The starting design is a 93-residue minibinder that rests mainly its first and fourth helices against Stage V sporulation protein AD from Clostridia. All structures here are computed, and every verdict on binding is a prediction, not a measurement.

Target sequence: MSKKLGRSTIEMENAPVIRASATVVGKKEGEGPLKEEFDLINNDTSFSQETWEKAESEMLREAVQTALQKASLNSSDVEFIFAGDLLNQCIGATYGLREFQIPFIGMYGACSTMAESLAMASIFVDNGLASNAVAVTSSHFCSAERQFRFPLEYGGQRPPTAQWTATASGAAIVGTEEVSGMNVYVRSVCMGTIQDLGITDANNMGAAMAPAAAWTIKTFLEDTKTKPSDYDLILTGDLGQVGRDLLLELLLKDNISISEQHDDCGLILYDRESQDVHAGGSGCGCSASVLCSQILRRMRAGELNEVLFMATGALMSPTSVQQGESIPGIAHLIHLSTRKGGN

Starting binder: GIDFDLSDENEFQMFFGQLVNIFQYEISDVKDEELKEKMYEELGEIAKELYKKKGSKEFKEILEKRVDEFKEKYGDDLEDFEKQIKILLKQYQ

A model of the two together, with the target as the first chain:
Amino acid sequence: MSKKLGRSTIEMENAPVIRASATVVGKKEGEGPLKEEFDLINNDTSFSQETWEKAESEMLREAVQTALQKASLNSSDVEFIFAGDLLNQCIGATYGLREFQIPFIGMYGACSTMAESLAMASIFVDNGLASNAVAVTSSHFCSAERQFRFPLEYGGQRPPTAQWTATASGAAIVGTEEVSGMNVYVRSVCMGTIQDLGITDANNMGAAMAPAAAWTIKTFLEDTKTKPSDYDLILTGDLGQVGRDLLLELLLKDNISISEQHDDCGLILYDRESQDVHAGGSGCGCSASVLCSQILRRMRAGELNEVLFMATGALMSPTSVQQGESIPGIAHLIHLSTRKGGN
Amino acid sequence: GIDFDLSDENEFQMFFGQLVNIFQYEISDVKDEELKEKMYEELGEIAKELYKKKGSKEFKEILEKRVDEFKEKYGDDLEDFEKQIKILLKQYQ
Repeated sequence: MSKKLGRSTIEMENAPVIRASATVVGKKEGEGPLKEEFDLINNDTSFSQETWEKAESEMLREAVQTALQKASLNSSDVEFIFAGDLLNQCIGATYGLREFQIPFIGMYGACSTMAESLAMASIFVDNGLASNAVAVTSSHFCSAERQFRFPLEYGGQRPPTAQWTATASGAAIVGTEEVSGMNVYVRSVCMGTIQDLGITDANNMGAAMAPAAAWTIKTFLEDTKTKPSDYDLILTGDLGQVGRDLLLELLLKDNISISEQHDDCGLILYDRESQDVHAGGSGCGCSASVLCSQILRRMRAGELNEVLFMATGALMSPTSVQQGESIPGIAHLIHLSTRKGGN
Repeated sequence: GIDFDLSDENEFQMFFGQLVNIFQYEISDVKDEELKEKMYEELGEIAKELYKKKGSKEFKEILEKRVDEFKEKYGDDLEDFEKQIKILLKQYQ
């Protein structure tokens, strides 16, 4: 069964496989560089619903339904859904997923939720607790977290450090049964620690998350006795340009260079010059939609074989922001590979 | 009209943040950079006025007036502004 390796890394022993994935995104995402990669693009940001919470729920439901269809599974074939969003009590996921009648475990991790969900799904499958488990998350631009930035201070303009919350959902089915063609396995996971660099500016979430990403990458490399060149891609979720620059600097102080392998889902999802997203994309749906579309496609095509996927999150609430508290960061890492065992 | 109870701080912040998000979402898609800058500048003025009127009896009237003026002035350049405003206001009925 799963084994602890070093400080925080858990190795999978029974080769959990990504059996299918699906993405459902909004208009802005569908106008970006990944427009040919998503399963469904809905140019109606309301998703034909009466509220934004219902719109997010519908988007998340469609992602799960599409993933099930791709895997030729019914909801009764799935033992667990691990899901979350940026809403209170994960209410978007709750209302979107209740129809499937699958045991539901809500994940709390802000924008790191896709990695949390994948980690739990993989551990459950690896230990014989599920033959199929779903990891899914979403975000919607009109989410409540935007109110904490009080853009009034900038006269309606966002600063260069600001990021854009994706309207997107990504779902992955982790299971025991391989699929035809190139399989993608979850080899290990590294759960991060809360890191706090003292950032209080909600319009600079990338800087708040970068220390957590640095901690998790460093810990994973130490735990596995590997180096950055062992991986084709080291992918962060939503650091954006500011967070990427800080991450690279922090790791260089520890003599770790990832500049040749690193990319960020927030820098992949949008064209920053034409889509007015400043430092890049953000939100649970940012990393989930990039992973579950372009990245998994490239792995199945043999273009990427060893990938470190790390969803990043800035942990805050209306109360903590109003009290002037710093914004802690978290990052969880999933090692994806086209190979079942051993480096 | 829409009947708001925005005397509750949490309801106000949720509503106000989402309102500003709608403006920013719609303005961000505008291709004419000079027009976009004017829209952002006007949003800032609208937001400041509304925030100063938080909890006042005038708030609803000012909100409706400013949204209507923005729609009349810029609506042809904004695809879904009116629909998204309607969705927001329905949440707070």

On binder helix 1, N21 and Y25 lie against target F141, Y25 and S28 touch target W164, and D29 forms a salt bridge with target K27. Helix 4 gathers Q84, I87 and L88 around target W52, while helix 2 brushes target G156. Each step changes the binder and is compared with the baseline, the best design so far.

## Step 1: Positions 25 and 41

What does Y25P/E41D do to the interface?

Result: A predicted loss, with no reliable pose. Binder Y25 had hydrogen-bonded to target T45 and covered F141 and W164, whereas E41 had no stable contact. Proline removes the ring and disrupts helices, making it the likelier cause.

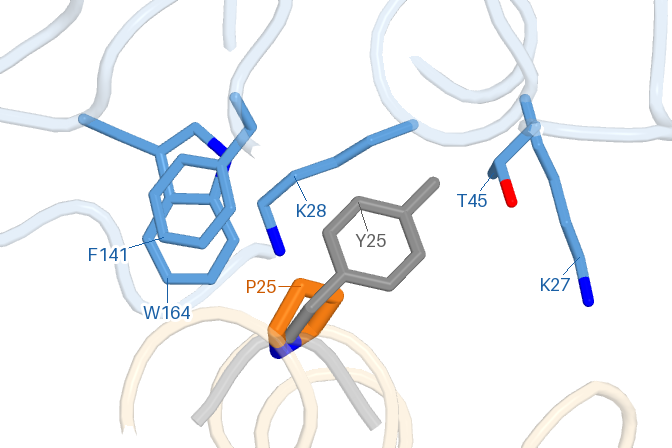
Y25P near target T45, F141 and W164, with the old side chain gray, the new one orange and target residues blue. The close-ups each come from a single predicted structure, whose polar contacts are dashed; the text counts only contacts that most of the models share.

## Step 2: Positions 13, 25 and 44

How does Q13S/Y25W/G44T fare?

Result: The modelled interface holds level, so the baseline stays. Binder W25 spreads onto target H140 and C142 but gives up the hydrogen bond to T45, perhaps an even trade. Binder S13 still touches target F150, and T44 hydrogen-bonds to the target's G156 backbone.

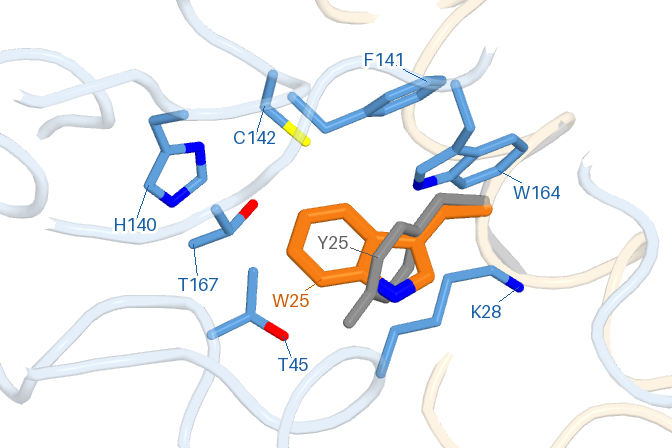
Y25W among target T45, H140, F141, C142 and W164.

## Step 3: Positions 14 and 25

What if the tryptophan comes as M14I/Y25W?

Result: Again the prediction hardly moves. Binder I14 loses methionine's contact with target Q147, and W25 now lies against only target T45 and F141. The larger ring seems tolerated without offering a clear advantage.

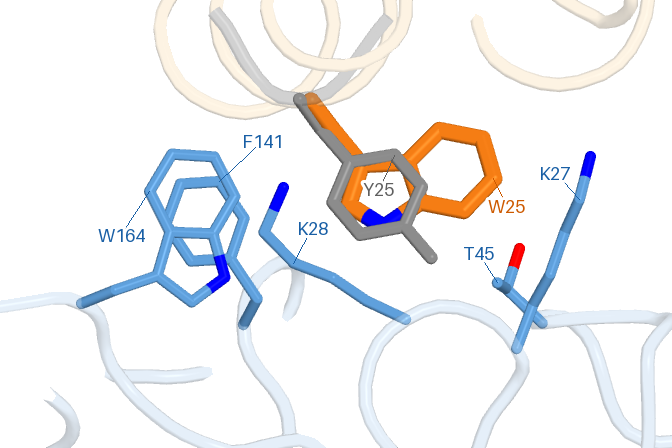
Y25W beside target T45, F141 and W164.

## Step 4: Positions 51 and 88

Do the phenylalanines of Y51F/L88F make a difference?

Result: No appreciable predicted change. Binder Y51 had grazed target L152 and L88 had touched target W52, but neither replacement finds a steady partner. Those contacts appear dispensable here.

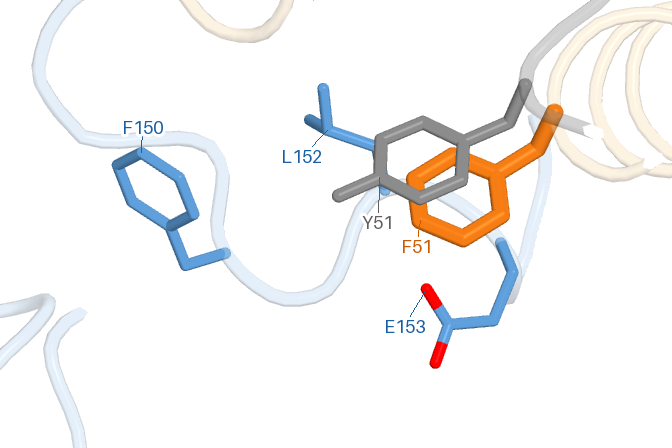
Y51F near target F150, L152 and E153.

## Step 5: Positions 29 and 87

What follows from D29I/I87D?

Result: The modelled interface deteriorates sharply, leaving no dependable pose. Binder position 29 gives up its salt bridge to target K27, and position 87 puts a charge where isoleucine met target T51 and W52. Shielding aspartate from water is probably costly, though either change could contribute.

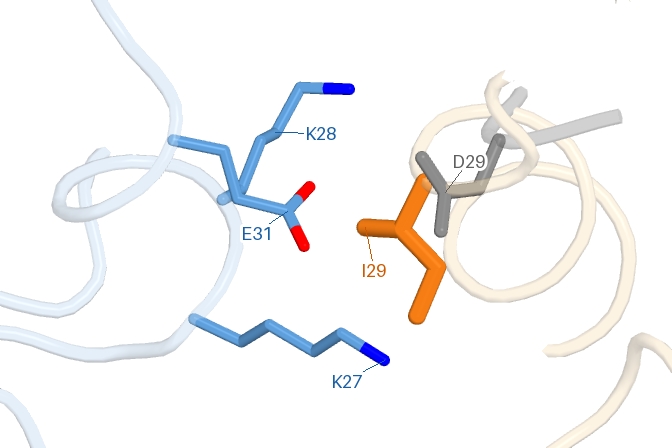
D29I near target K27, K28 and E31.

## Step 6: Positions 16, 84 and 87

How does F16M/Q84L/I87V compare?

Result: It is predicted to match the baseline, which remains. Binder M16 lets go of target L152, while L84 touches target T45 as well as W52. Binder V87 retains target T51 and W52, suggesting that a smaller nonpolar group can serve there.

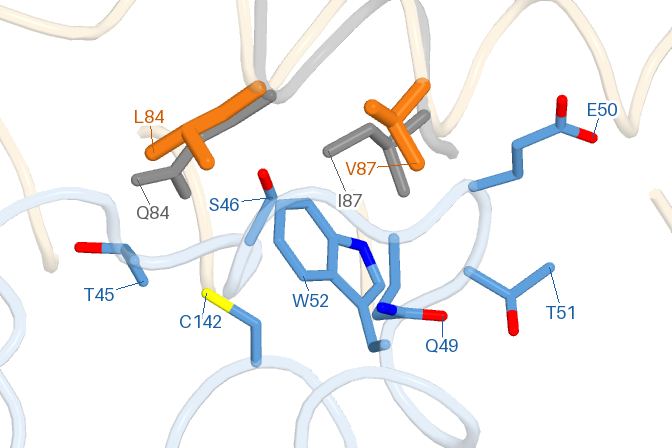
I87V and Q84L around target T45, T51 and W52.

## Step 7: Positions 21 and 29

What happens with N21S/D29F?

Result: A predicted gain, and both changes enter the baseline. Binder S21 keeps asparagine's contact with target F141. Binder F29 trades the salt bridge for packing against target K27, K28 and E31. Long charged side chains offer hydrocarbon stems to a ring, and removing aspartate may ease repulsion from E31, but this step cannot separate the two changes.

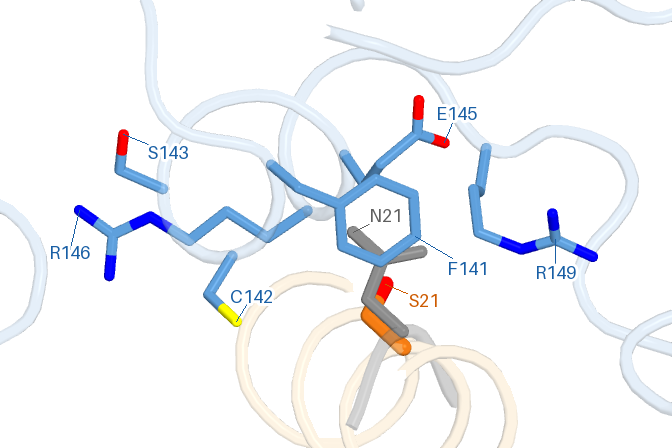
N21S near target F141, C142 and R146.

## Step 8: Positions 51, 79 and 87

Where does Y51L/E79Y/I87L leave the design?

Result: About level in the model, so it is set aside. In the binder's loop, Y79 replaces a salt bridge to target K27 with packing and hydrogen-bonds to the target's N43 backbone. That may offset binder L51 leaving target L152 and E153, and L87 leaving target W52.

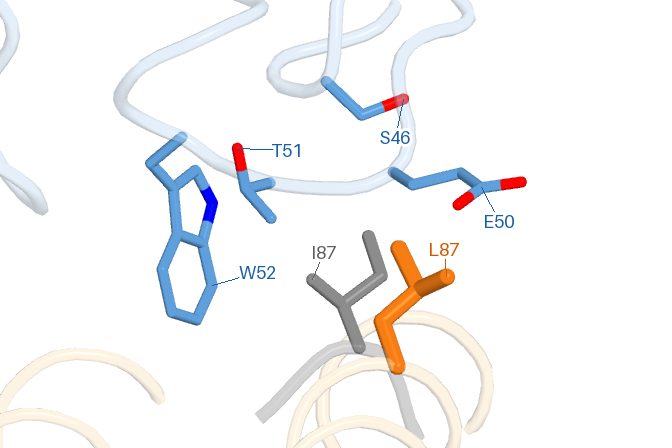
I87L near target S46, T51 and W52.

## Step 9: Positions 18 and 41

Does Q18N/E41Y shift the balance?

Result: The modelled interface is essentially unchanged. Binder N18 adds a hydrogen bond to target R146, which glutamine already touched, but Q24 loses target R149 and R158. Binder Y41, like the glutamate, has no steady partner.

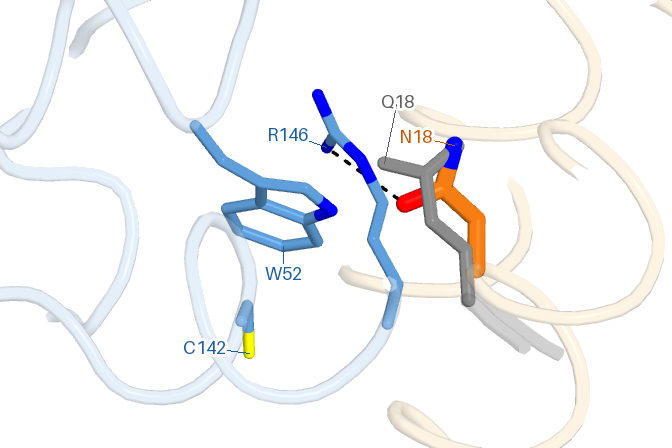
Q18N near target W52, C142 and R146.

## Step 10: Positions 28 and 79

What comes of S28F/E79Y?

Result: A large predicted loss, and the pose becomes uncertain. Binder S28 had hydrogen-bonded to target K28 while nestling against W164 and D276. Since E79Y was tolerated in step 8, the likelier problem is phenylalanine crowding the serine's site.

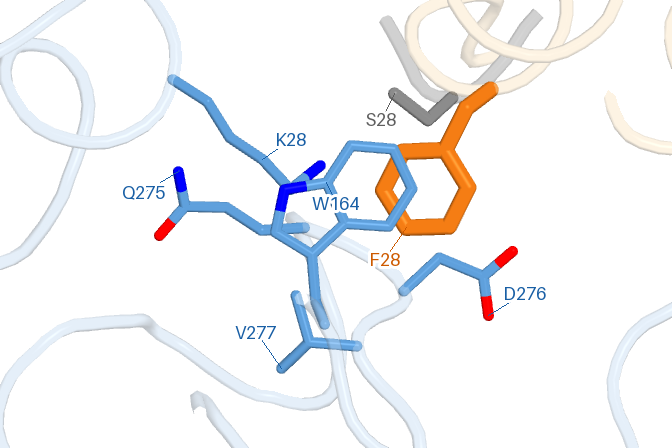
S28F among target K28, W164 and D276.

## Step 11: Positions 43 and 91

How does the design respond to L43S/Q91H?

Result: The prediction stays much the same. Binder S43 no longer reaches target G156, nor H91 target T51. New contacts, including a salt bridge from binder K36 to target D276, may compensate.

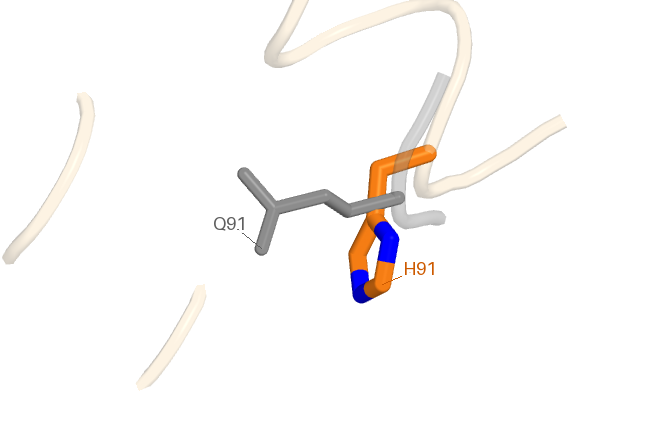
Q91H, with the old binder overlaid on the new pose and no target residue near enough to draw.

## Step 12: Positions 17 and 28

What is the effect of G17L/S28D?

Result: The modelled interface deteriorates badly, with no trustworthy pose. Aspartate at binder position 28 could pair with target K28, but would also face the negative D276. Both replacements for this serine accompany large losses, hinting that it needs to stay small and neutral. Leucine could also crowd the spot where binder G17 skimmed target L152.

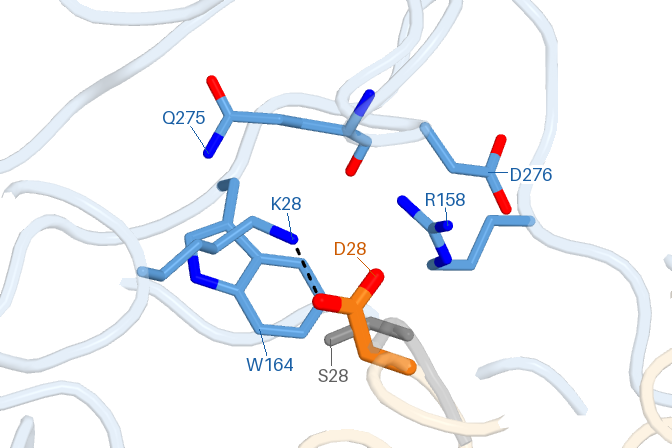
S28D near target K28, W164 and D276.

## Step 13: Positions 29 and 84

What does F29D/Q84H bring?

Result: A predicted loss. Binder D29 forms a salt bridge with target K28, but surrenders the ring's packing and again sits near the negative E31. Binder H84 touches target W52 just as glutamine did, so the reversal at position 29 is the more plausible cause.

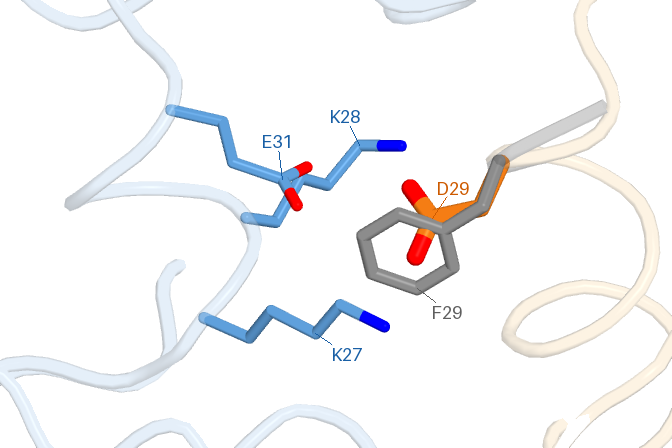
F29D beside target K27, K28 and E31.

## Step 14: Positions 22, 24 and 80

How does I22K/Q24D/D80I turn out?

Result: The predicted loss is large. Binder D24 gains salt bridges to target R149 and R158 but approaches the like-charged D276, from which binder S28 and Y40 lose packing. Binder K22 hydrogen-bonds to the target's C142 backbone while bringing charge against W52, and I80 only grazes target T45. The new charges may cost more in lost hydration and repulsion than they recover.

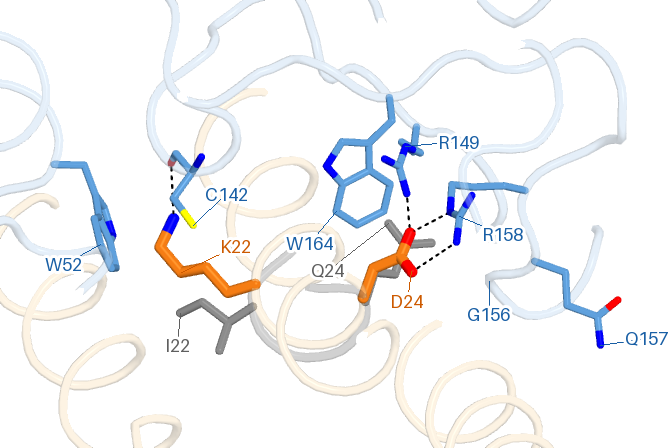
Q24D and I22K near target W52, C142, R149 and R158.

## Step 15: Positions 14 and 79

What does M14Q/E79I do?

Result: The modelled interface improves, and this pair is carried forward. Binder I79 rests against target K27 in place of glutamate's salt bridge. Binder Q14 has no steady contact, where methionine grazed target R146, and V20 picks up target F150. Nonpolar packing may suit K27, though neither change is tested alone.

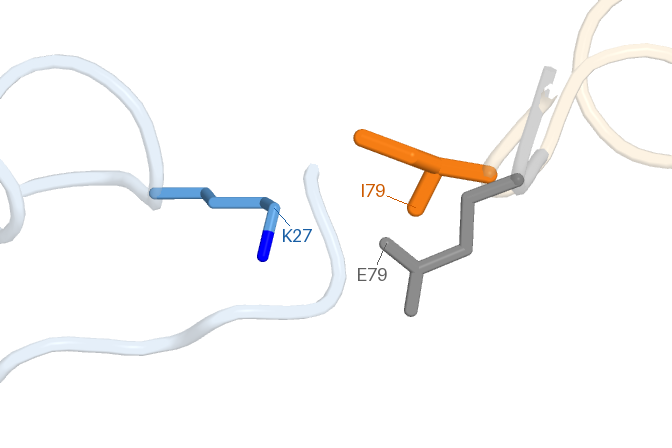
E79I beside target K27.

## Step 16: Positions 47 and 87

Does A47V/I87M alter the picture?

Result: No clear predicted change, and the baseline stands. Binder V47 just reaches target L152 and G155, where alanine had no stable contact. The longer, flexible M87 adds target S46 to T51 and W52, apparently too little to matter.

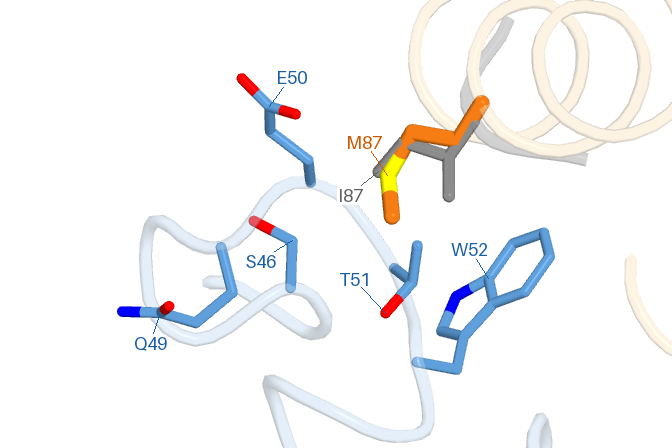
I87M near target S46, T51 and W52.

## Step 17: Positions 47, 84 and 87

And what of A47V/Q84H/I87M?

Result: A predicted gain, and all three changes are kept. Binder H84 touches target T45 as well as W52, M87 extends to target E50, and V47 settles against target G155. Only Q84H distinguishes this design from step 16, so histidine makes the difference in this setting, perhaps by fitting its ring between T45 and W52. Its presence in the loss at step 13 suggests that context matters.

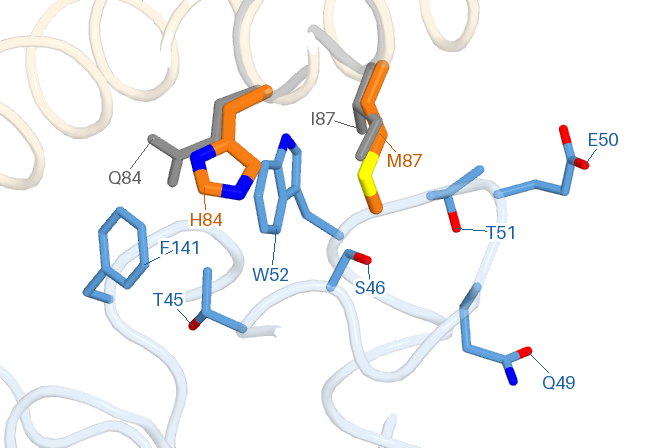
I87M and Q84H around target T45, S46, E50, T51 and W52.

## The final design

The best design is that of step 17, carrying M14Q/N21S/D29F/A47V/E79I/Q84H/I87M. Its interface is confidently modelled and represents a large predicted gain over the start.

Final binder: GIDFDLSDENEFQQFFGQLVSIFQYEISFVKDEELKEKMYEELGEIVKELYKKKGSKEFKEILEKRVDEFKEKYGDDLIDFEKHIKMLLKQYQ

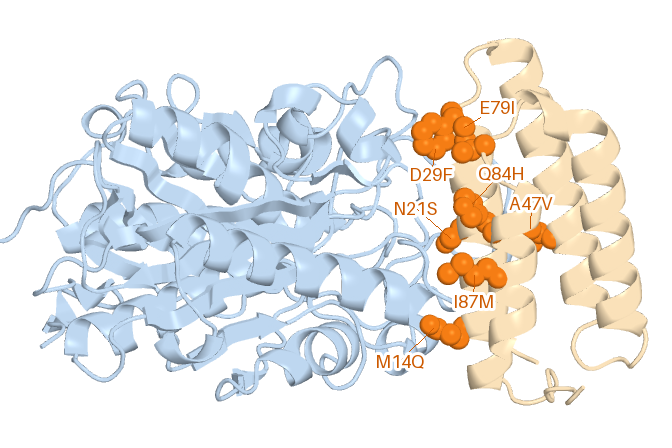
The final complex, with the target pale blue, the binder pale orange and side chains that differ from the start as orange spheres.

## What this target wants

On binder helix 1, the predictions favor an aromatic residue at position 25 against target F141 and W164, with serines at 21 and 28. Near target K27 they favor packing over salt bridges, supplied by binder F29 and I79. Around target W52 they favor uncharged side chains: binder I22, and H84 together with M87, accompanied by V47 at target G155. Binder K83 and K90 keep their salt bridges to target D44 and E50.

The predictions argue against proline at binder position 25, bulk or negative charge at 28, aspartate at 29 or 87, and the combination of K22 with D24. These warnings are inferences, since each change came with others.